# Antibody Fv variants against Ferrimonas NapD

The target is the chaperone NapD from Ferrimonas.

Target sequence: MGLNEAQTTQVKTLSDTVHISGLVVSCVAELEGEVIPALAQIPGCELHTKTDDGKLVVTLERESQQSTSDAMDAIAAIEGVLNTALAYHRVEQL

Starting Fv, numbered sequentially along each chain: VH: EVQLVQSGAEVKKPGSSVKVSCKASGGTSGFVIYSWVRQAPGQGLEWMGAILLQVGVPNYAQKFQGRVTITADESTSTAYMELSSLRSEDTAVYYCARQELLRREPDYWGQGTLVTVSS VL: NFMLTQPHSVSESPGKTVTISCTRSSGSIGSSPVQWYQQRPGSAPTTVIYEYNKRPSGVPDRFSGSIDSSSNSASLTISGLKTEDEADYYCQSYGTNGSYKVFGGGTKLTVL

This is the structural model for those sequences.
Amino acid sequence: MGLNEAQTTQVKTLSDTVHISGLVVSCVAELEGEVIPALAQIPGCELHTKTDDGKLVVTLERESQQSTSDAMDAIAAIEGVLNTALAYHRVEQL
Amino acid sequence: EVQLVQSGAEVKKPGSSVKVSCKASGGTSGFVIYSWVRQAPGQGLEWMGAILLQVGVPNYAQKFQGRVTITADESTSTAYMELSSLRSEDTAVYYCARQELLRREPDYWGQGTLVTVSS
Amino acid sequence: NFMLTQPHSVSESPGKTVTISCTRSSGSIGSSPVQWYQQRPGSAPTTVIYEYNKRPSGVPDRFSGSIDSSSNSASLTISGLKTEDEADYYCQSYGTNGSYKVFGGGTKLTVL
Repeated sequence: MGLNEAQTTQVKTLSDTVHISGLVVSCVAELEGEVIPALAQIPGCELHTKTDDGKLVVTLERESQQSTSDAMDAIAAIEGVLNTALAYHRVEQL
Repeated sequence: EVQLVQSGAEVKKPGSSVKVSCKASGGTSGFVIYSWVRQAPGQGLEWMGAILLQVGVPNYAQKFQGRVTITADESTSTAYMELSSLRSEDTAVYYCARQELLRREPDYWGQGTLVTVSS
Repeated sequence: NFMLTQPHSVSESPGKTVTISCTRSSGSIGSSPVQWYQQRPGSAPTTVIYEYNKRPSGVPDRFSGSIDSSSNSASLTISGLKTEDEADYYCQSYGTNGSYKVFGGGTKLTVL
């Protein structure tokens, strides 16, 4: 889909369910070039595209609610990230 | 499987505008991208722009900047493309294509809308 | 940005194998996912390959996709050609920030 396909870390599935979240990440424009690779280091995190106003459209695939929360905290902690808005969260059976 | 139904064919005069709709039959579970692609008679596919449904901010091909407006209505699962200042070379079939990003899914295409621009 | 170049036409006999190339003019073919679309006359395009080599449900396994970094190209391979495979085929990838779609010029496949 977008730029991140070759750089994504494969999600290790350890349960019968998967948690899929859609996130809109805003960042300091000057730090975007550092934010994007940092997102790629988070397991299950994939950048799909950027909007014209600079928002990063990200999906996050994790094994549990707690793991999802931990990943969102890690995203928010990336230097240059201003906001992480949850657009959806879906739990699916493997 | 998602089905996309586009509005019917239109005949337009030069200088006027056309607005084509594209309605998806299914709901949304993840991010949804609608793309608009046109095809002039005997020609290839030409990307016009796209919109991310949940964000509502479009991206346009430079060629169409200033003439095209892409919008979406999340509540009705409908995307719209409006092309203004029509010329005879805008005669084409206009397609919408939709991709859901919940899982890595293929694009699904609408049936196309023929727009004929003639004097 | 870049261009995707396809042959204008290819032809091959039923039962044989054909390969349609899609060469990227700048930047790596592997940096953005490649899709392939089939378009029969009078019909909308349909996806036959996405993300380089994946088939949507319902697409026969005789359709396959690949990339080659040395020639900076993607390929659609159709084995066991059938007359119903006669169509135009387009490759597509994404521009720098993932926002723009770039289409190849299309290839007319004739099955004789």

Every structure and outcome here is a computed prediction, and none is a laboratory measurement.

## The CDR3 loops and their surroundings

Trial 1 combines heavy-chain R104G with light-chain Y94R and T96P. The arginine grazes target E46, while neither light-chain residue holds a steady contact. Relative to the starting design, predicted binding deteriorates. The variant cannot be placed reliably, and no single change can be blamed.

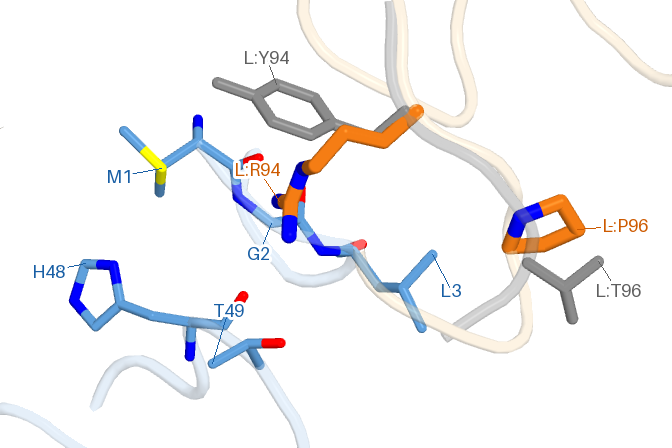
Light-chain Y94R and T96P are laid onto the earlier pose near target M1, G2, L3, H48 and T49, with old side chains gray, new ones orange and target residues blue. In every panel, a dashed line is a polar contact in that particular model; the text goes by what most predictions agree on, which may be fewer bonds.

Trial 2 makes light-chain Y52H, at a CDR-L2 position with no lasting target contact. This binder is predicted to engage NapD about as tightly as the current lead, still the starting design. Histidine finds no partner either, which probably explains the tie.

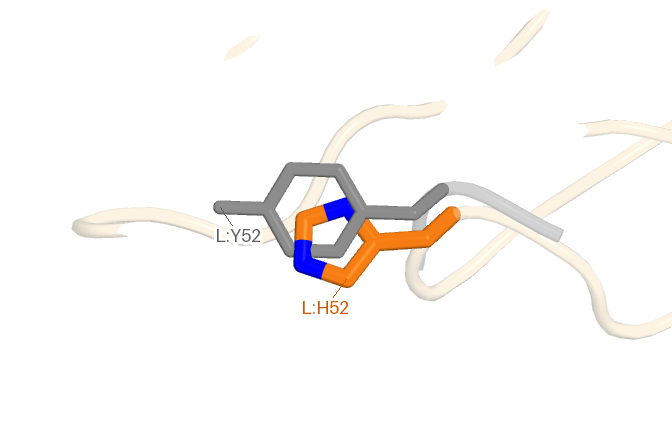
Light-chain Y52H has no target residue close enough to draw.

Trial 3 joins heavy-chain F31H and P58Q with light-chain S99I. The CDR-H1 phenylalanine rests against target G22, L23, V24, V57, A87 and Y88. The proline brushes target D52, and the serine target T49 and K50. The variant shows a large loss in predicted affinity. Its placement is uncertain. A polar histidine may suit the largely hydrophobic patch poorly, but its effect is not isolated.

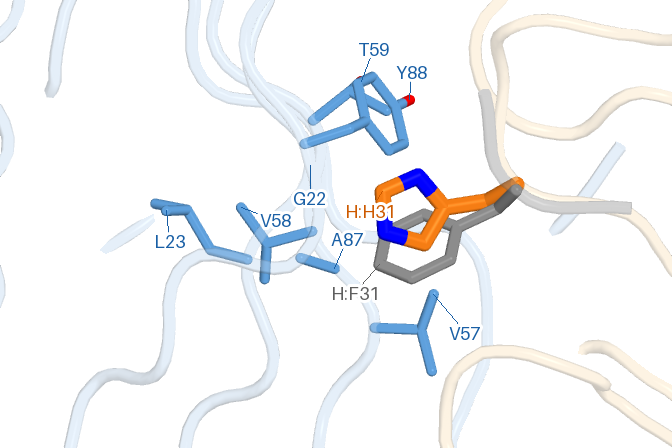
Heavy-chain F31H is laid onto the earlier pose beside target G22, L23, V57, A87 and Y88.

Trial 4 makes light-chain G95A in CDR-L3, where glycine has no consistent target contact. Relative to the current lead, predicted binding is essentially unchanged. The added methyl group appears to have nothing to grip and is not retained.

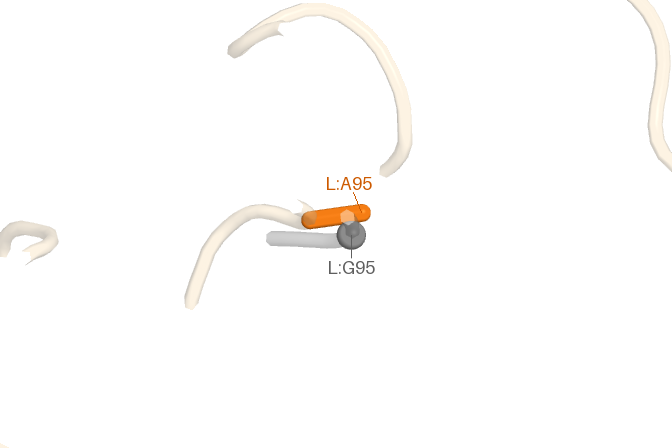
Light-chain G95A is shown with no target residue in drawing range.

Trial 5 makes heavy-chain R104S alone, removing the CDR-H3 arginine that skims target E46. This binder is expected to engage far less tightly than the current lead. No dependable pose emerges. Both variants lacking this arginine fare worse, suggesting that its charge or reach matters, though so faint a contact does not explain the size of the loss.

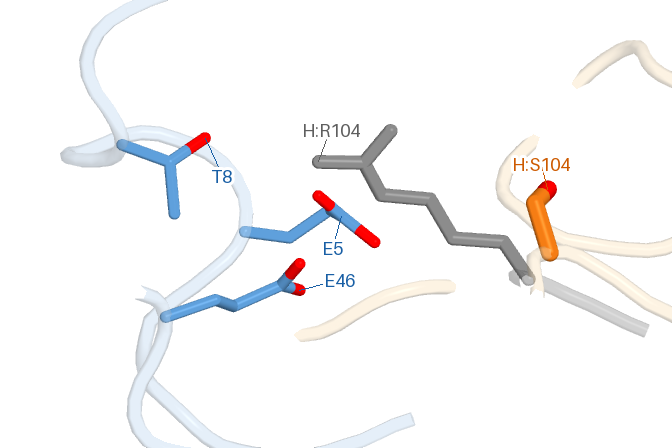
Heavy-chain R104S is laid onto the earlier pose near target E5, T8 and E46.

## CDR-H3 and the strands around target H48

Trial 6 makes heavy-chain L102P, replacing a leucine that lies against target I20 and R90. The variant gains predicted affinity and becomes the current lead. Proline keeps target I20 and trades R90 for T59. Nearby, heavy-chain R103 gains a hydrogen bond to target H48, and heavy-chain R104 settles against target I20. Proline restricts the backbone, so it may hold the loop in a shape that fits these strands.

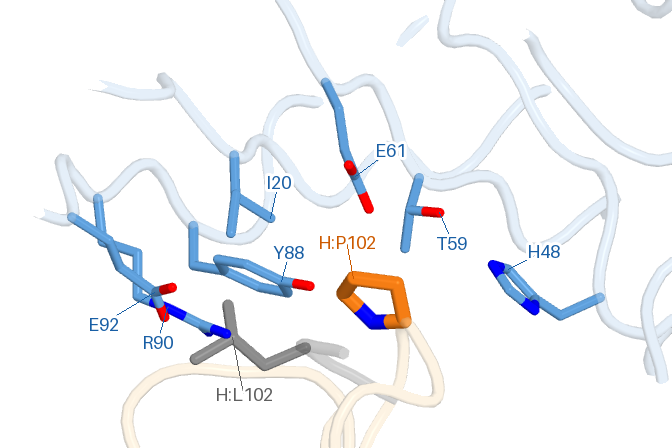
Heavy-chain L102P is shown with target I20, H48, T59 and R90.

Trial 7 makes heavy-chain L101T. The leucine leans on target H48, and its backbone hydrogen-bonds to target Y88. Against the current lead, modelled binding deteriorates. Threonine only grazes target E46, and the pose shifts: heavy-chain F31 leaves target L23, V24 and V57 for I20, S21 and T59. Leucine's nonpolar bulk may help keep the Fv in register.

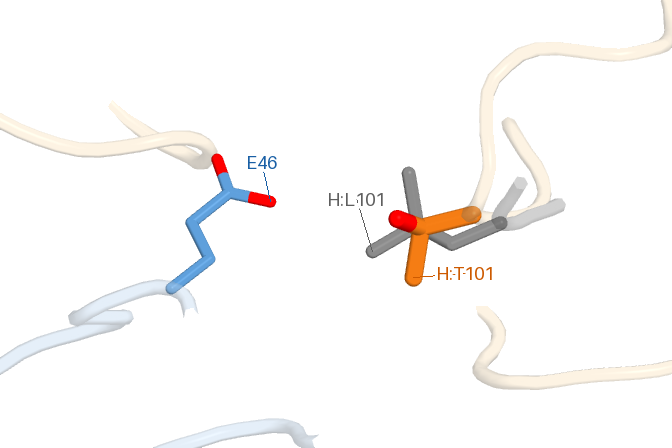
Heavy-chain L101T is shown near target E46, with the old binder laid onto the new pose.

Trial 8 makes light-chain G98K, where glycine lightly touches target H48 and T49. This binder is predicted to hold about as tightly as the current lead, which stays. Lysine forms a salt bridge with target E46. Heavy-chain S29 and P102 reach target R90 and E61, respectively, and light-chain N97 hydrogen-bonds to target T49. The cost of desolvating and ordering a lysine may offset these additions.

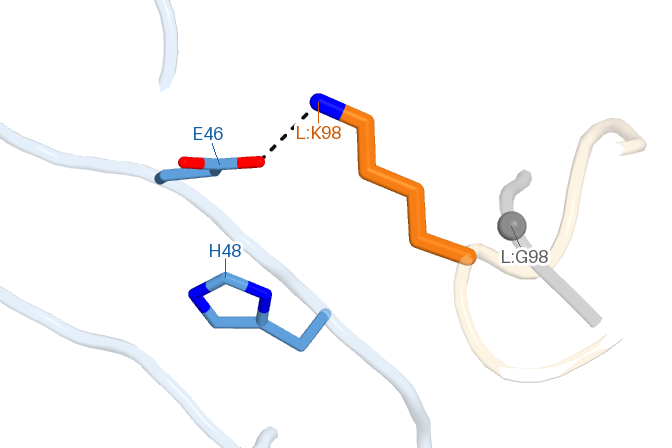
Light-chain G98K is shown with target E46 and H48, with the old binder laid onto the new pose.

Trial 9 makes heavy-chain P102S, replacing the proline seated on target I20 and T59. Predicted affinity falls. Serine merely brushes target R90, and three neighboring contacts vanish: heavy-chain L101 to target Y88, heavy-chain R103 to target H48, and heavy-chain R104 to target I20. Proline outperforms both serine and leucine, consistent with its ring organizing the loop.

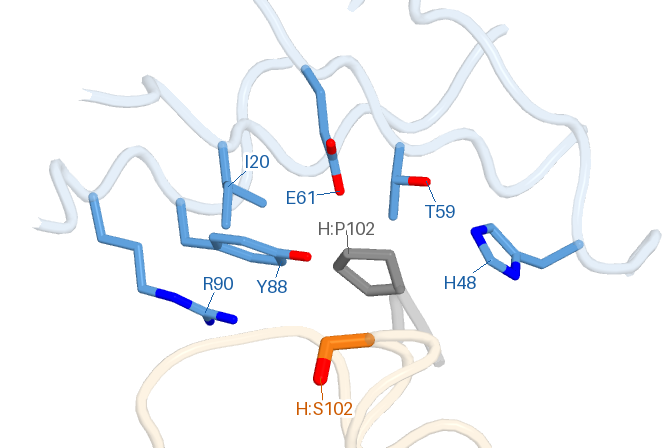
Heavy-chain P102S is shown with target I20, H48, T59, Y88 and R90.

## CDR-H1 and CDR-L3

Trial 10 makes heavy-chain F31Y, adding a hydroxyl to the ring that covers target G22, L23, V24, V57, A87 and Y88. Relative to the current lead, computed binding weakens. Tyrosine hydrogen-bonds to the backbone of target L23 and reaches T59, but loses the packing against L23 and V24. Heavy-chain P102 also meets target E61. The new bond probably does not repay burying a polar group.

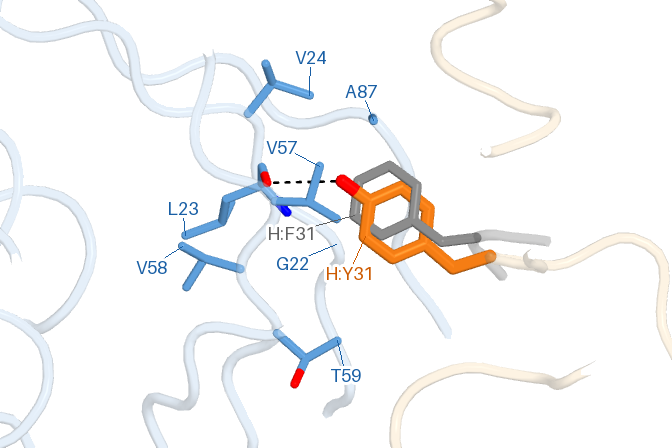
Heavy-chain F31Y is shown with target G22, L23, V24, V57, T59 and A87.

Trial 11 combines heavy-chain F31L with light-chain Y94E and N97R. The phenylalanine occupies the same patch, the tyrosine has no steady partner, and the asparagine skims target H48, T49 and K50. This binder is predicted to engage far less tightly than the current lead.

Leucine retains only target G22 and Y88, and glutamate grazes target H48. The new arginine forms a salt bridge with target E32, lies against I36 and makes a backbone-to-backbone hydrogen bond with K50. Heavy-chain R103 loses its bond to target H48, while heavy-chain R104 approaches the like-charged target R90. Reduced packing and repulsion may outweigh the gains, though the changes cannot be separated.

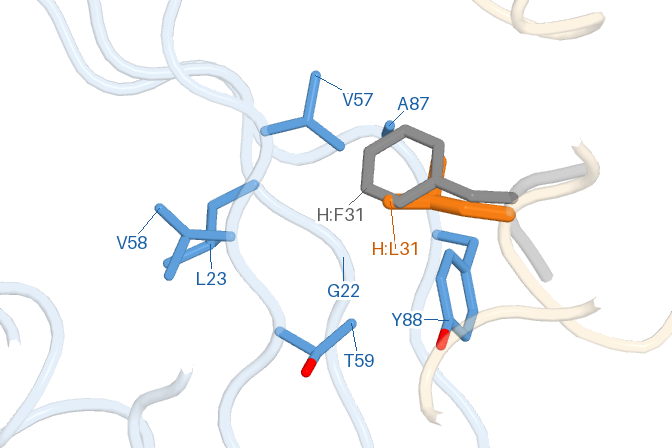
Heavy-chain F31L is shown with target G22, L23, V57, A87 and Y88.

Trial 12 makes light-chain G95V, again replacing a glycine without a stable target contact. Predicted affinity is about level, and the current lead stays. Valine makes no steady contact, although light-chain N97 now meets target L47. As with alanine, a small nonpolar side chain seems tolerated but unused.

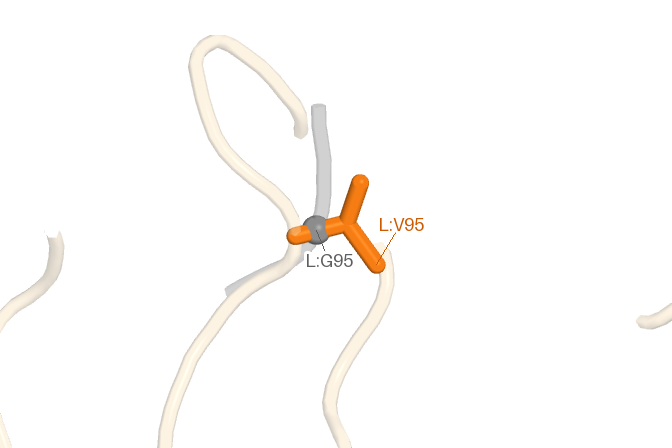
Light-chain G95V has no target residue near enough to show.

## CDR-H2 and the interface edges

Trial 13 combines heavy-chain V57T with light-chain S32N and Y52H. The CDR-H2 valine rests on target T51, and neither light-chain residue has a regular partner. Predicted binding improves greatly, and all three changes enter the current lead.

Threonine keeps target T51 and adds packing and a hydrogen bond with D53. Heavy-chain N59 gains contact with target T51, the backbone of heavy-chain Y60 bonds to target D52, and light-chain N97 meets target L47. Heavy-chain R104 leaves target I20. Threonine offers valine's shape with a hydroxyl, plausibly suiting this acidic loop. The new light-chain residues make no steady contact, but their contribution cannot be excluded.

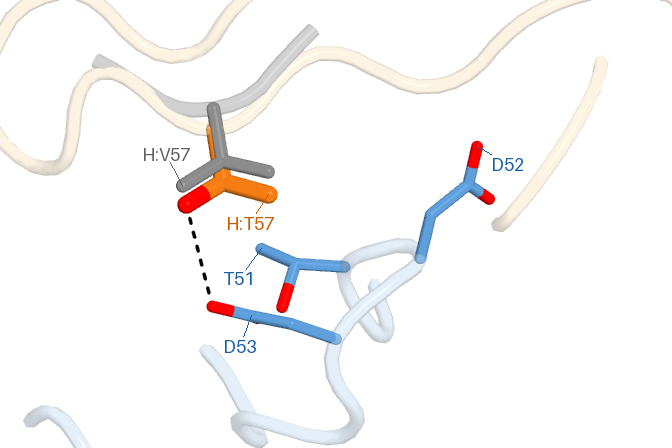
Heavy-chain V57T is shown with target T51, D52 and D53.

Trial 14 makes heavy-chain N59F. The asparagine hydrogen-bonds to the backbone of target K50 and D52 and nestles against T51 and D52. This binder is expected to engage less tightly than the current lead. Phenylalanine rests on target T49 instead, heavy-chain T57 loses target D53, and heavy-chain Y60 loses its bond to target D52. Heavy-chain P102, R103 and R104 gain contacts with target E61, E46 and I20, respectively. These apparently cannot replace a polar network that the ring is unable to sustain.

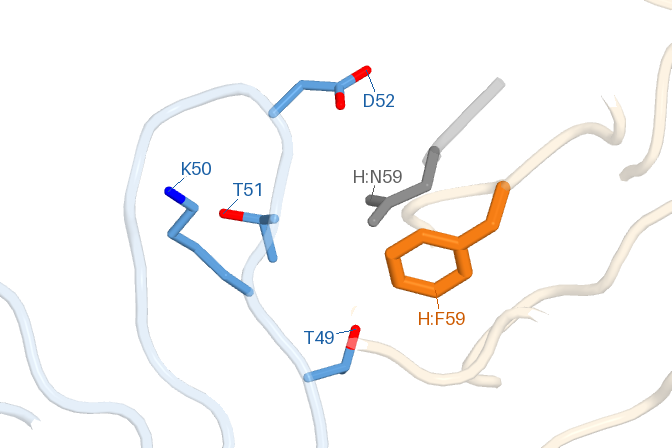
Heavy-chain N59F is shown with target T49, K50, T51 and D52.

Trial 15 makes heavy-chain L101D, at the CDR-H3 leucine that contacts target H48 and bonds through its backbone to target Y88. Predicted affinity drops sharply. The pose is too uncertain to assign contacts. Together with the threonine result, this suggests that short polar side chains cannot replace leucine's packing.

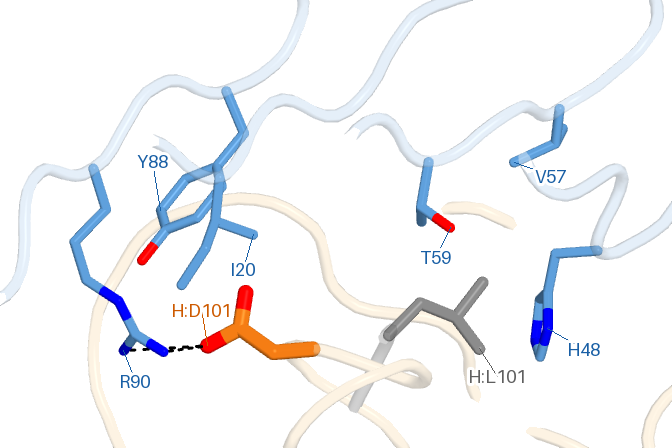
Heavy-chain L101D is shown with target I20, H48, V57, T59, Y88 and R90.

Trial 16 makes heavy-chain L52V, shortening a CDR-H2 side chain that presses on target V57. Predicted binding improves, and the variant becomes the current lead. Valine only brushes target T49 and V57. Heavy-chain N59 loses its bond to the target D52 backbone, heavy-chain L101 its bond to target Y88, and heavy-chain P102 its contact with target I20. The contacts do not explain the gain.

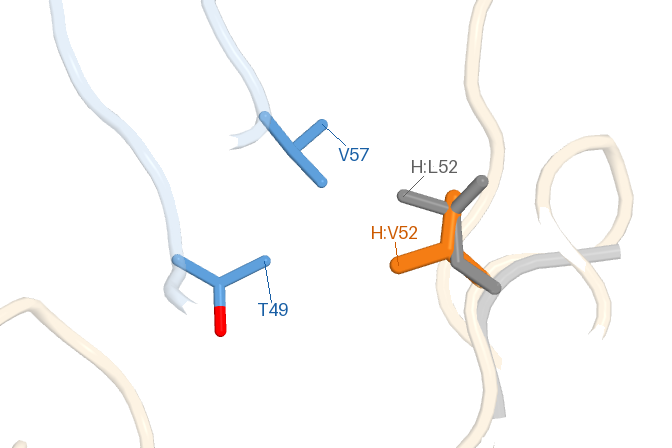
Heavy-chain L52V is shown with target T49 and V57.

Trial 17 makes heavy-chain R103Q, at a CDR-H3 arginine that now only skims target H48. This binder is predicted to engage about as tightly as the current lead, and the change is not kept. Glutamine has no steady partner, while heavy-chain L101 regains its backbone bond to target Y88. The charge seems dispensable in this setting.

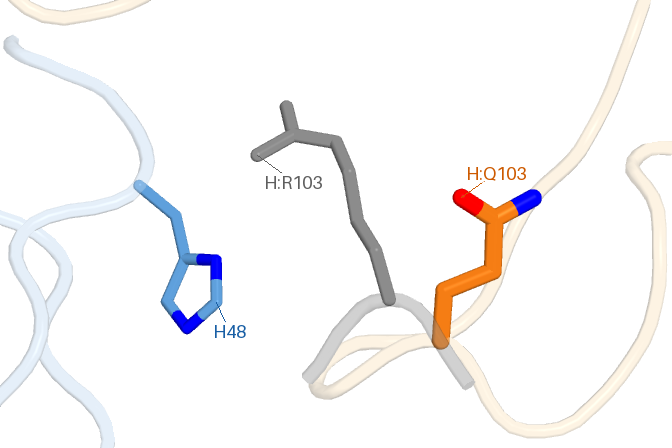
Heavy-chain R103Q is shown beside target H48.

## The whole interface

The best design comes from trial 16 and carries heavy-chain L52V, V57T and L102P with light-chain S32N and Y52H. Its predicted binding is far better than the start's, and its interface is modelled with confidence.

Final Fv: VH: EVQLVQSGAEVKKPGSSVKVSCKASGGTSGFVIYSWVRQAPGQGLEWMGAIVLQVGTPNYAQKFQGRVTITADESTSTAYMELSSLRSEDTAVYYCARQELPRREPDYWGQGTLVTVSS VL: NFMLTQPHSVSESPGKTVTISCTRSSGSIGSNPVQWYQQRPGSAPTTVIYEHNKRPSGVPDRFSGSIDSSSNSASLTISGLKTEDEADYYCQSYGTNGSYKVFGGGTKLTVL

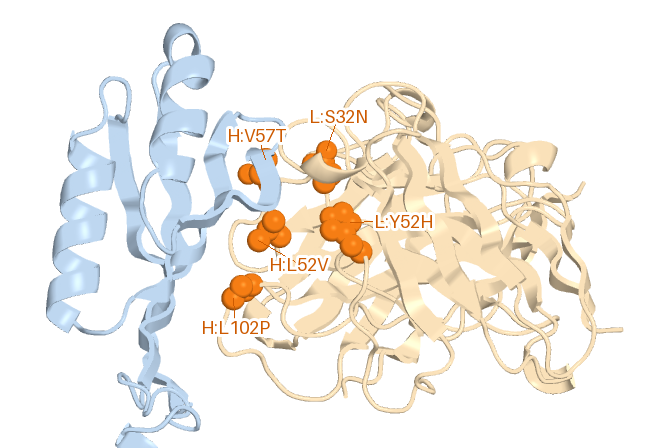
The final complex shows the target in pale blue and the binder in pale orange, with side chains that differ from the start as orange spheres.

The predictions favor nonpolar packing on NapD's strands. Phenylalanine at heavy-chain 31 covers the patch around target L23, V57 and Y88. Leucine at heavy-chain 101 meets target H48, and proline at heavy-chain 102 meets target T59. At heavy-chain 52, valine is preferred to leucine for unclear reasons.

Around that core, they favor polar partners. Heavy-chain T57, N59 and the Y60 backbone hydrogen-bond to the target stretch from K50 to D53. The backbones of light-chain N97 and G98 bond to target K50 and T49, and that of heavy-chain S29 to target R90. Arginine is favored at heavy-chain 104, where it ends up forming salt bridges with target E61 and E92.

On the heavy chain, the predictions argue against tyrosine at 31, phenylalanine at 59, and short polar residues at 101, 102 or 104. Histidine and leucine at heavy-chain 31 are also suspect, though tested only alongside other changes. Single changes at light-chain 52, 95 and 98 or heavy-chain 103 make little predicted difference, even when they add a salt bridge.